A tryptophan near the C-terminus of the bacterial DNA repair protein RecO lies amid phenylalanine, isoleucine and methionine side chains. A 63-residue minibinder rests its second and third helices against this patch. All structures and binding effects described here are computed predictions, not laboratory measurements.

Target: MRDAETQGLVLYSRNYKEKDKLVKIFTESFGKRMFFVKNFGKSPYASSLQAFTDGKLTATINDGGFSFIEDVSEVVVYKNISSDIFINAHASYIISLADAAISDNQYDPGLYGFLKRSLELLDQGFDMEVVTNIFELQVLHRFGISLNFSECAFCHKTVGPFDFSYKFSGCLCPQHFDEDLRRSHLDPNVIYLVNLFQEISLDELKKISIKADMKLKIRQFIDGLYDEYVGIHLKSKKFLDGMSGWADIMK

Starting binder: QADDEEEEIEALYEELRRLFARLGLGDKAESIIENLRENGDPDQQLEFSEILIRQLERRLRRR

Backbone model:
């Protein structure tokens, strides 16, 4: 048990007993911590502890059991995430994925910063599918998955077109397509874009336009990678997938 | 406690049905509610429904 100051991002909350809540916060300095908040509806911090809220915590940090909040300041509220169901669904998925990617109490200030930057871009109106795909590809290494999309797995040729092979967990150039008769048969532009997304810095991302059919192909490919190598099934992802066709309704 | 939460969720779903009907989208309401129900825990169902209600209310005000 220690008093500390740290940046923290609210991941979710759960009801606890009659009037209390448990709030999971991803802290920059101490990893994910569960905070007990007595009488949450009357807490001076209730508005500062909403989902997706980022702020400076003064807190009592416990390694075993619940932690406790003494003060929250410098609060950032993401207005568009909180008011648009599509932006909210993407943010919810990204948060759930970050939560799944590390253990509780695991020190990972890099993932904290990456998660925060991803939410900032979503809130600023960047392409939510592109931001989500970048997050999905760049977080893979926290699941122990390292995939190379920049070269052929056999000859290391760096000039495409490439296809993807689950058998070899890598790309194949045309000279080596016959090494996997069950290769993915991807549009080569999918591999090109996935490689860019895997390497890009979010600080260098520009607002871009990708055609809807290409976004669908990229989505299907990333889904396949997750099904094969990660094997998690998040309700937030299923909700997002179930939103197909909602955009025309909500316009 | 759990019964109250279920009642709140169903009240939000009824409000969603009314808002979709006012937008001329009543035939779409049940598929959207089913996604909420199948793919959200109770807290997520409350949160997503409240966001969606506010978003639809803003759309109605623009019309």
């Amino acid at each position: 048990m220690r008093d500390a100051e740290t940046q923290g991002l609210v991941l979710y909350s759960r009801n606890y007993k009659e009037k209390d809540k448990l709030v999971k916060i991803f802290t920059e300095s101490f990893g994910k911590r569960m905070f007990f908040v007595k009488n949450f509806g009357k807490s001076p911090y209730a508005s500062s502890l909403q989902a997706f809220t980022d702020g400076k915590l003064t807190a009592t940090i416990n390694d075993g059991g619940f932690s406790f909040i003494e003060d929250v300041s410098e609060v950032v509220v993401y207005k568009n995430i909180s008011s648009d169901i599509f932006i909210n669904a993407h943010a919810s998925y990204i948060i759930s994925l970050a939560d799944a990617a590390i253990s509780d109490n695991q020190y990972d200030p890099g993932l904290y910063g990456f998660l925060k930057r991803s939410l900032e871009l979503l809130d600023q109106g960047f392409d939510m599918e592109v931001v989500t795909n970048i997050f999905e590809l760049q977080v893979l290494h926290r699941f122990g998955i390292s995939l190379n999309f920049s070269e052929c797995a056999f000859c290391h040729k760096t000039v495409g077109p490439f296809d993807f092979s689950y058998k070899f967990s890598g790309c194949l150039c045309p000279q080596h397509f016959d090494e996997d008769l069950r290769r993915s048969h991807l549009d080569p532009n999918v591999i090109y874009l996935v490689n860019l997304f895997q390497e890009i810095s979010l600080d260098e991302l520009k607002k871009i336009s990708i055609k809807a059919d290409m976004k669908l192909k990229i989505r299907q490919f990333i889904d396949g990678l997750y099904d094969e190598y990660v094997g998690i099934h998040l309700k937030s992802k299923k909700f997002l997938d179930g939103m197909s066709g909602w955009a025309d309704i909500m316009k | 406690q759990a019964d109250d939460e279920e009642e709140e969720i169903e009240a939000l779903y009824e409000e969603l049905r009314r808002l979709f009907a006012r937008l001329g989208l009543g035939d779409k309401a049940e598929s959207i509610i089913e996604n909420l129900r199948e793919n959200g825990d109770p807290d997520q169902q409350l949160e997503f429904s409240e966001i969606l209600i506010r978003q639809l209310e803003r759309r109605l005000r623009r019309r």

## K28R + D43E

This mutant is computed to be favorable and becomes the parent sequence. On helix 2, Lys28 merely leans on RecO's Ile249. Arginine keeps that contact, adding a salt bridge to Asp248 and a hydrogen bond to the Gly245 backbone. On helix 3, the longer Glu43 reaches target Lys21. Either new charge pair could contribute.

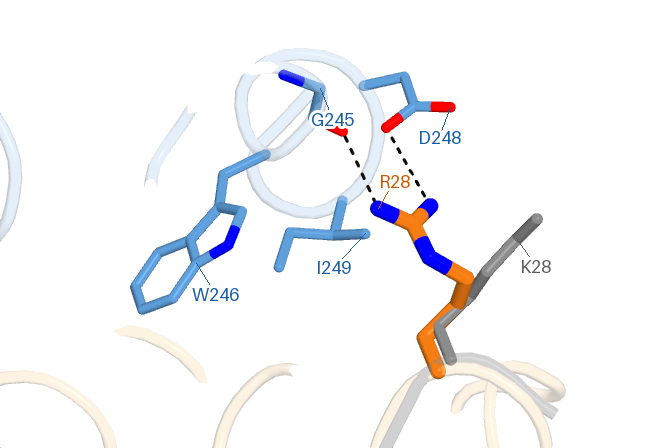
K28R beside target Gly245, Asp248 and Ile249, with the old side chain gray, the new one orange and target residues blue. These views use one predicted model apiece and draw its polar contacts as dashes; a bond that most other predictions lack is treated as absent in the text.

## N35E

The edit N35E is computed to be strongly unfavorable. Asn35, on helix 2, hydrogen-bonds to the backbone of target Phe239 and lies against Phe239, Gly242 and Trp246. Glutamate loses Phe239 altogether, plausibly because a carboxylate cannot donate a hydrogen bond and is costly to bury.

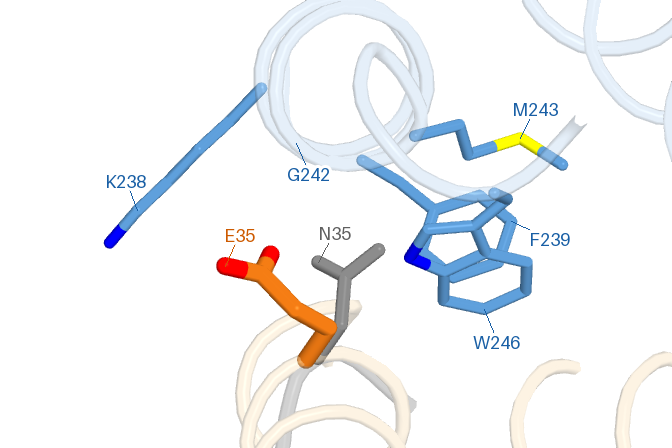
N35E with target Phe239, Gly242 and Trp246.

## N35L + E47T

Together these edits are computed to be unfavorable. Leu35 preserves the asparagine's packing but lacks its hydrogen bond, again suggesting that the amide matters. Thr47 on helix 3, like the glutamate it replaces, only grazes RecO, though it may share responsibility.

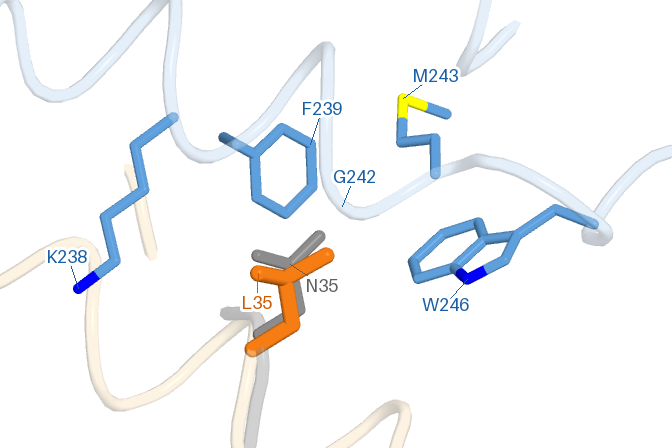
N35L with target Phe239, Gly242 and Trp246.

## R28L + L56M

An unfavorable effect is computed for this pair. Leu28 gains nonpolar contact with target Trp246 and Met250 but gives up the bonds to Gly245 and Asp248, and other binder residues lose hold of Ile249. Met56 on helix 3 meets Met250 as leucine did, making position 28 the likelier cause.

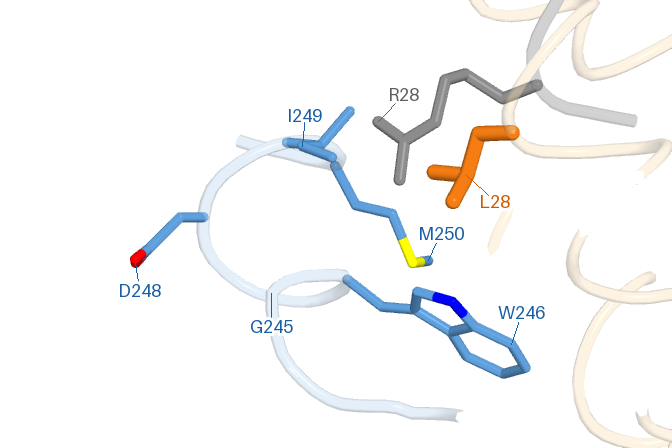
R28L near target Gly245, Trp246, Asp248 and Met250.

## N39D + R62Y

This mutant is computed to be unfavorable. Asn39 on helix 2 rests against target Lys238 and Phe239, whereas aspartate only brushes Lys235 and Ser236. At the end of helix 3, Tyr62 loses the arginine's faint contact with target Lys251.

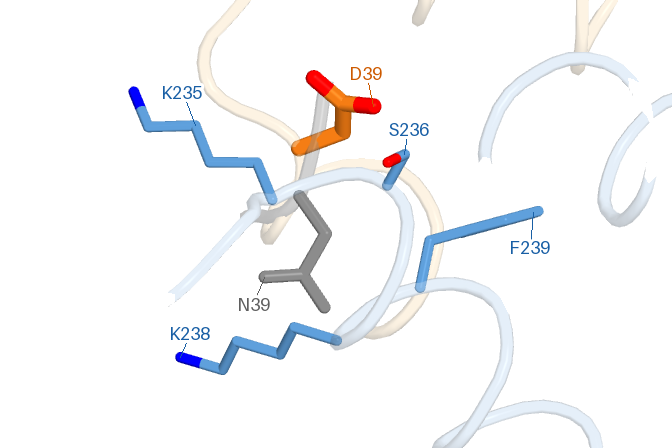
N39D near target Lys235, Ser236, Lys238 and Phe239.

## N39H + E47P

The combination is computed to be unfavorable. His39 only skims target Lys235 and Phe239, failing to reproduce the asparagine's fit. Pro47 has no lasting contact with RecO and, lacking a backbone amide hydrogen, may disturb helix 3.

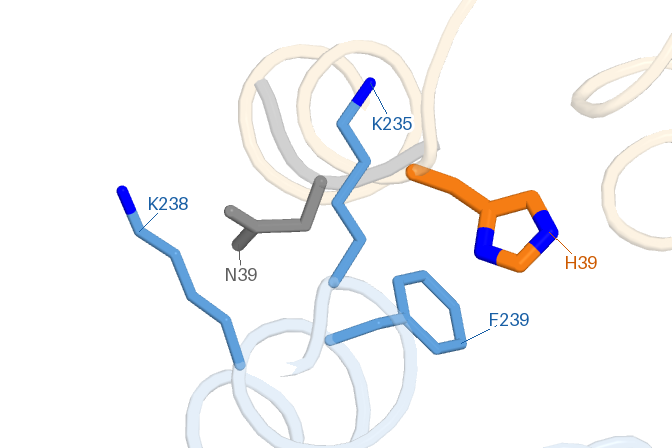
N39H near target Lys235, Lys238 and Phe239.

## E47Q

On its own, E47Q is computed to be favorable, and it joins the parent sequence. Glutamate scarcely reaches target Ala51. Glutamine settles against RecO's Phe52 and hydrogen-bonds to Asn88 and Ser92. A neutral amide, able to donate as well as accept, appears to suit these uncharged partners.

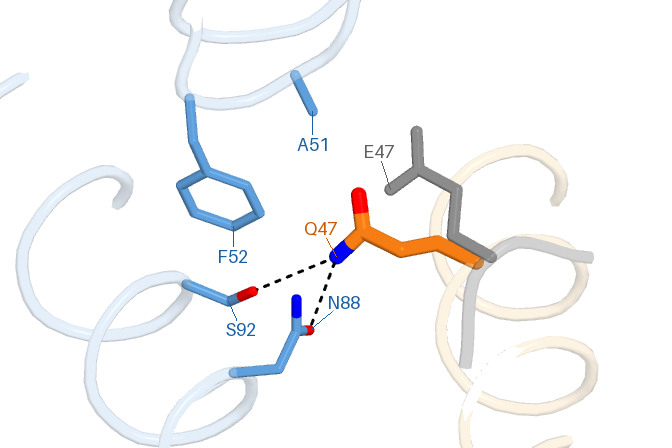
E47Q with target Ala51, Phe52, Asn88 and Ser92.

## R59Y

A strongly unfavorable effect is computed for R59Y. Arg59, late in helix 3, hydrogen-bonds to the backbone of target Ile249 and lies along Lys251. Tyrosine exchanges both for contact with Met250. The lost bond may matter, or the rigid ring may fit poorly against the target's tail.

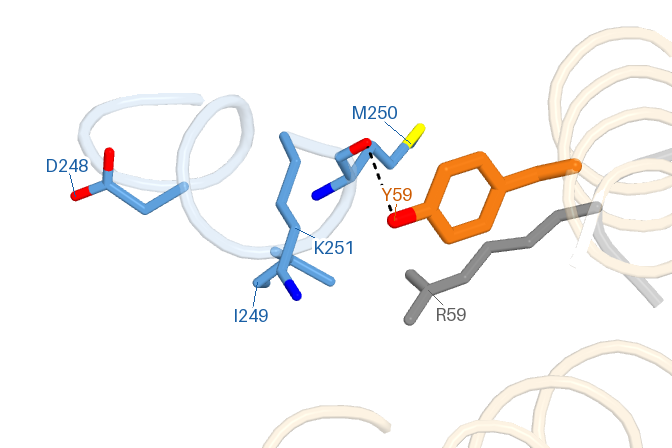
R59Y beside target Ile249, Met250 and Lys251.

## L36W

This edit is computed to be markedly unfavorable. Leu36 on helix 2 touches target Phe239, and tryptophan reaches Ile85 as well. However, binder Arg28 loses its bonds to Gly245 and Asp248, and binder Phe20 leaves Ile249. The bulky indole probably shifts the binder on its site.

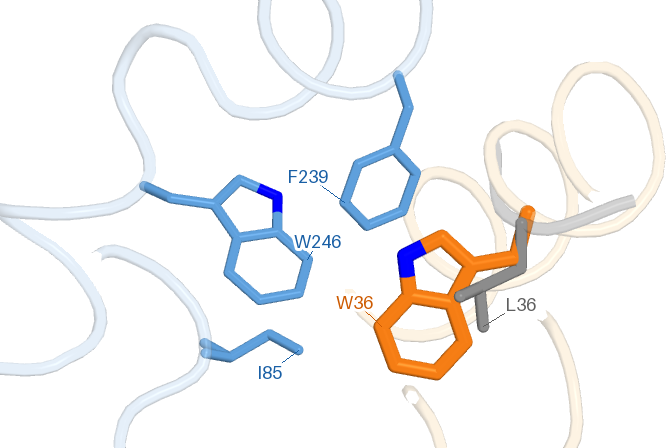
L36W with target Ile85, Phe239 and Trp246.

## E43W + Q55L

The pair is computed to be strongly unfavorable. In the parent sequence Glu43 now hydrogen-bonds to target Ser13; tryptophan instead lies on RecO's Val10, Leu11, Tyr12 and Ala51. Gln55 on helix 3 bonds to the target's Ile85 backbone and contacts Asp84 and Met250, while leucine hardly engages. Both edits remove hydrogen bonds, and their effects cannot be separated.

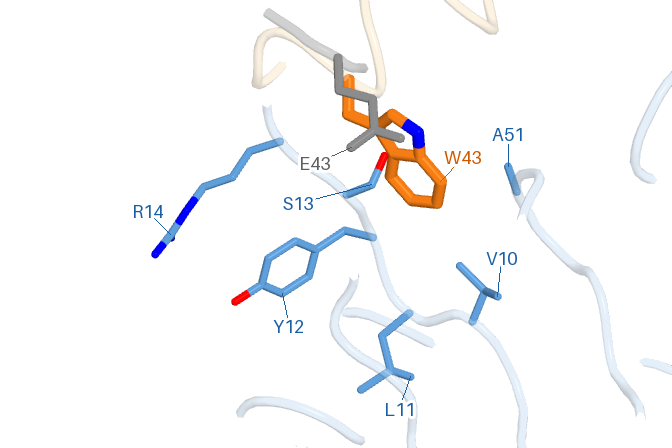
E43W near target Val10, Leu11, Tyr12, Ser13 and Ala51.

## L56Y

For L56Y, the computed effect is highly unfavorable. Tyrosine keeps the leucine's contact with target Met250 and adds backbone hydrogen bonds to Ile249 and Met250. Yet binder Leu25 and Ile32 lose Ile249, and Gln47 loses target Phe52. The new bonds seem to come at the expense of established packing.

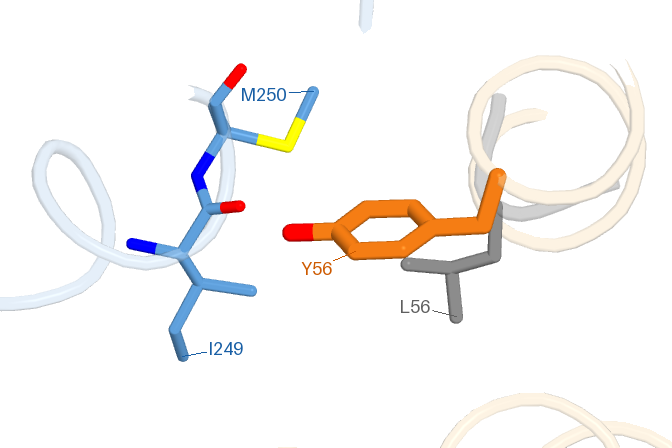
L56Y beside target Ile249 and Met250.

## F20L + L52I

These edits are computed to be favorable, and both enter the parent sequence. On helix 3, Leu52 contacts only target Met250, whereas isoleucine also meets Ile85 and Trp246. On helix 1, Leu20 largely relinquishes the phenylalanine's contact with target Ile249. A better fit at position 52 is the natural inference, although neither edit is tested alone.

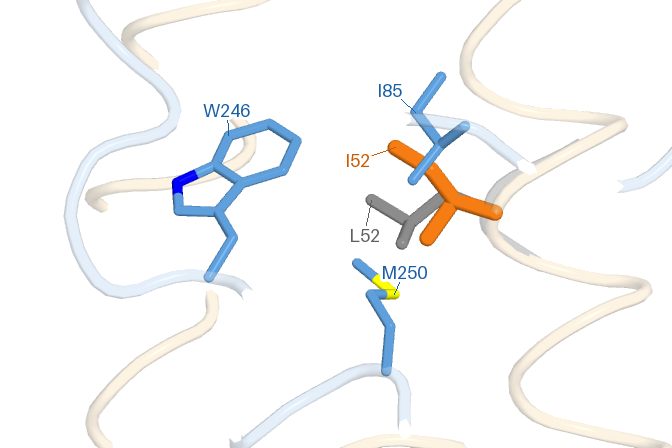
L52I with target Ile85, Trp246 and Met250.

## D4E + R18D

This mutant is computed to be about neutral and is not retained. Neither helix 1 position holds a steady contact with RecO before or after, which may be why even a charge reversal is tolerated.

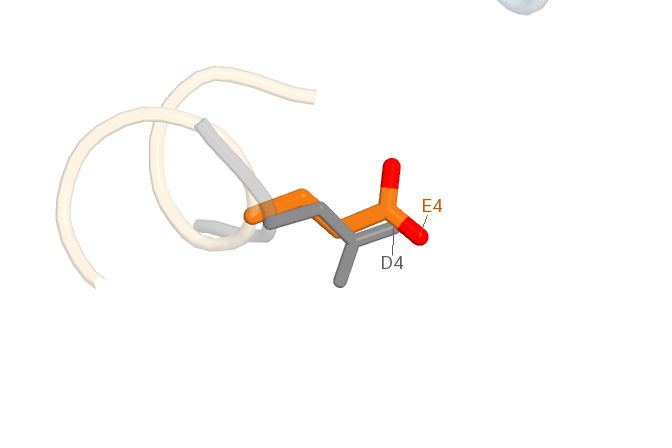
D4E, with no target residue close enough to draw.

## E10Q

Essentially no change is computed for E10Q, and the parent sequence stands. Whether acid or amide, this helix 1 side chain has no regular partner on the target.

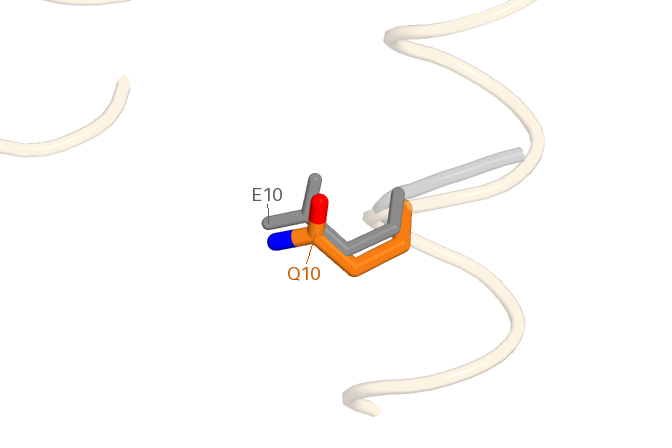
E10Q, with no target residue near enough to show.

## I52F + L56V

The two edits are computed to be strongly unfavorable. The binder's Phe52 keeps target Ile85 and Trp246 but trades Met250 for Ile249, while position 56 stays marginal. Binder Asn35 and Arg59 lose hydrogen bonds to the backbones of Gly242 and Asp248, respectively. Crowding by the ring is plausible, as is valine's weaker preference for a helix.

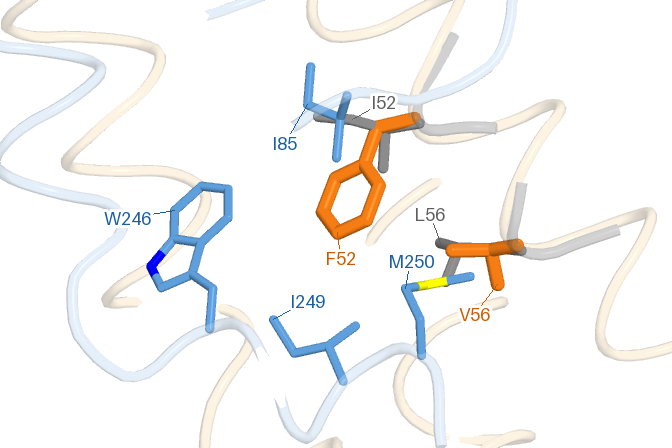
I52F + L56V with target Ile85, Trp246, Ile249 and Met250.

## Q47M + R59I

This combination is computed to be roughly neutral and is not carried forward. Met47 replaces a hydrogen bond to target Asn88 with packing against RecO's Phe52 and Asn88. Ile59 replaces bonds to the target's Asp248 and Ile249 backbones with packing against Met250 and Lys251. Nonpolar contact may compensate at both positions, or one edit may offset the other.

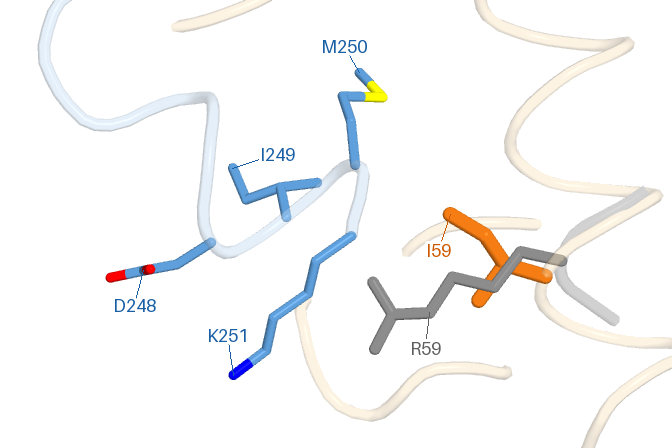
R59I beside target Asp248, Ile249, Met250 and Lys251.

## The resulting design

The best design carries F20L + K28R + D43E + E47Q + L52I and is computed to be far more favorable than the start.

Final binder: QADDEEEEIEALYEELRRLLARLGLGDRAESIIENLRENGDPEQQLQFSEIIIRQLERRLRRR

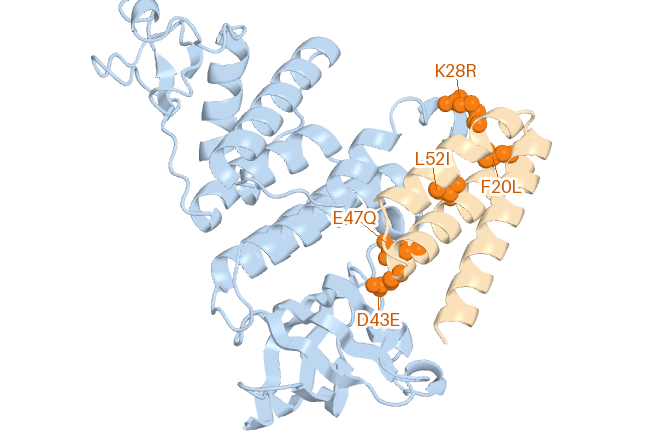
The final complex, with RecO pale blue, the binder pale orange and side chains that differ from the start as orange spheres.

## What RecO asks of a binder

The predictions favor a closely fitted nonpolar center. Binder Leu25, Ile32, Leu36, Phe48, Ile51 and Ile52 together cover target Ile85, Phe239, Trp246, Ile249 and Met250, with medium-sized aliphatic side chains preferred at binder positions 36, 52 and 56.

Around this center they favor hydrogen-bond donors, many directed at the target's backbone: arginine at 28 for Gly245 and the charge of Asp248, asparagine at 35 for Phe239 and Gly242, and probably glutamine at 55 for Ile85. Asparagine also appears to suit position 39. Glutamine is preferred to glutamate at 47 and arginine to tyrosine at 59, although methionine and isoleucine are tolerated there as a pair.

The predictions disfavor an acid at binder position 35 and new aromatic rings at 36, 56 and 59, and possibly at 43 and 52. Such rings often gain contacts of their own while contacts elsewhere in the interface are lost.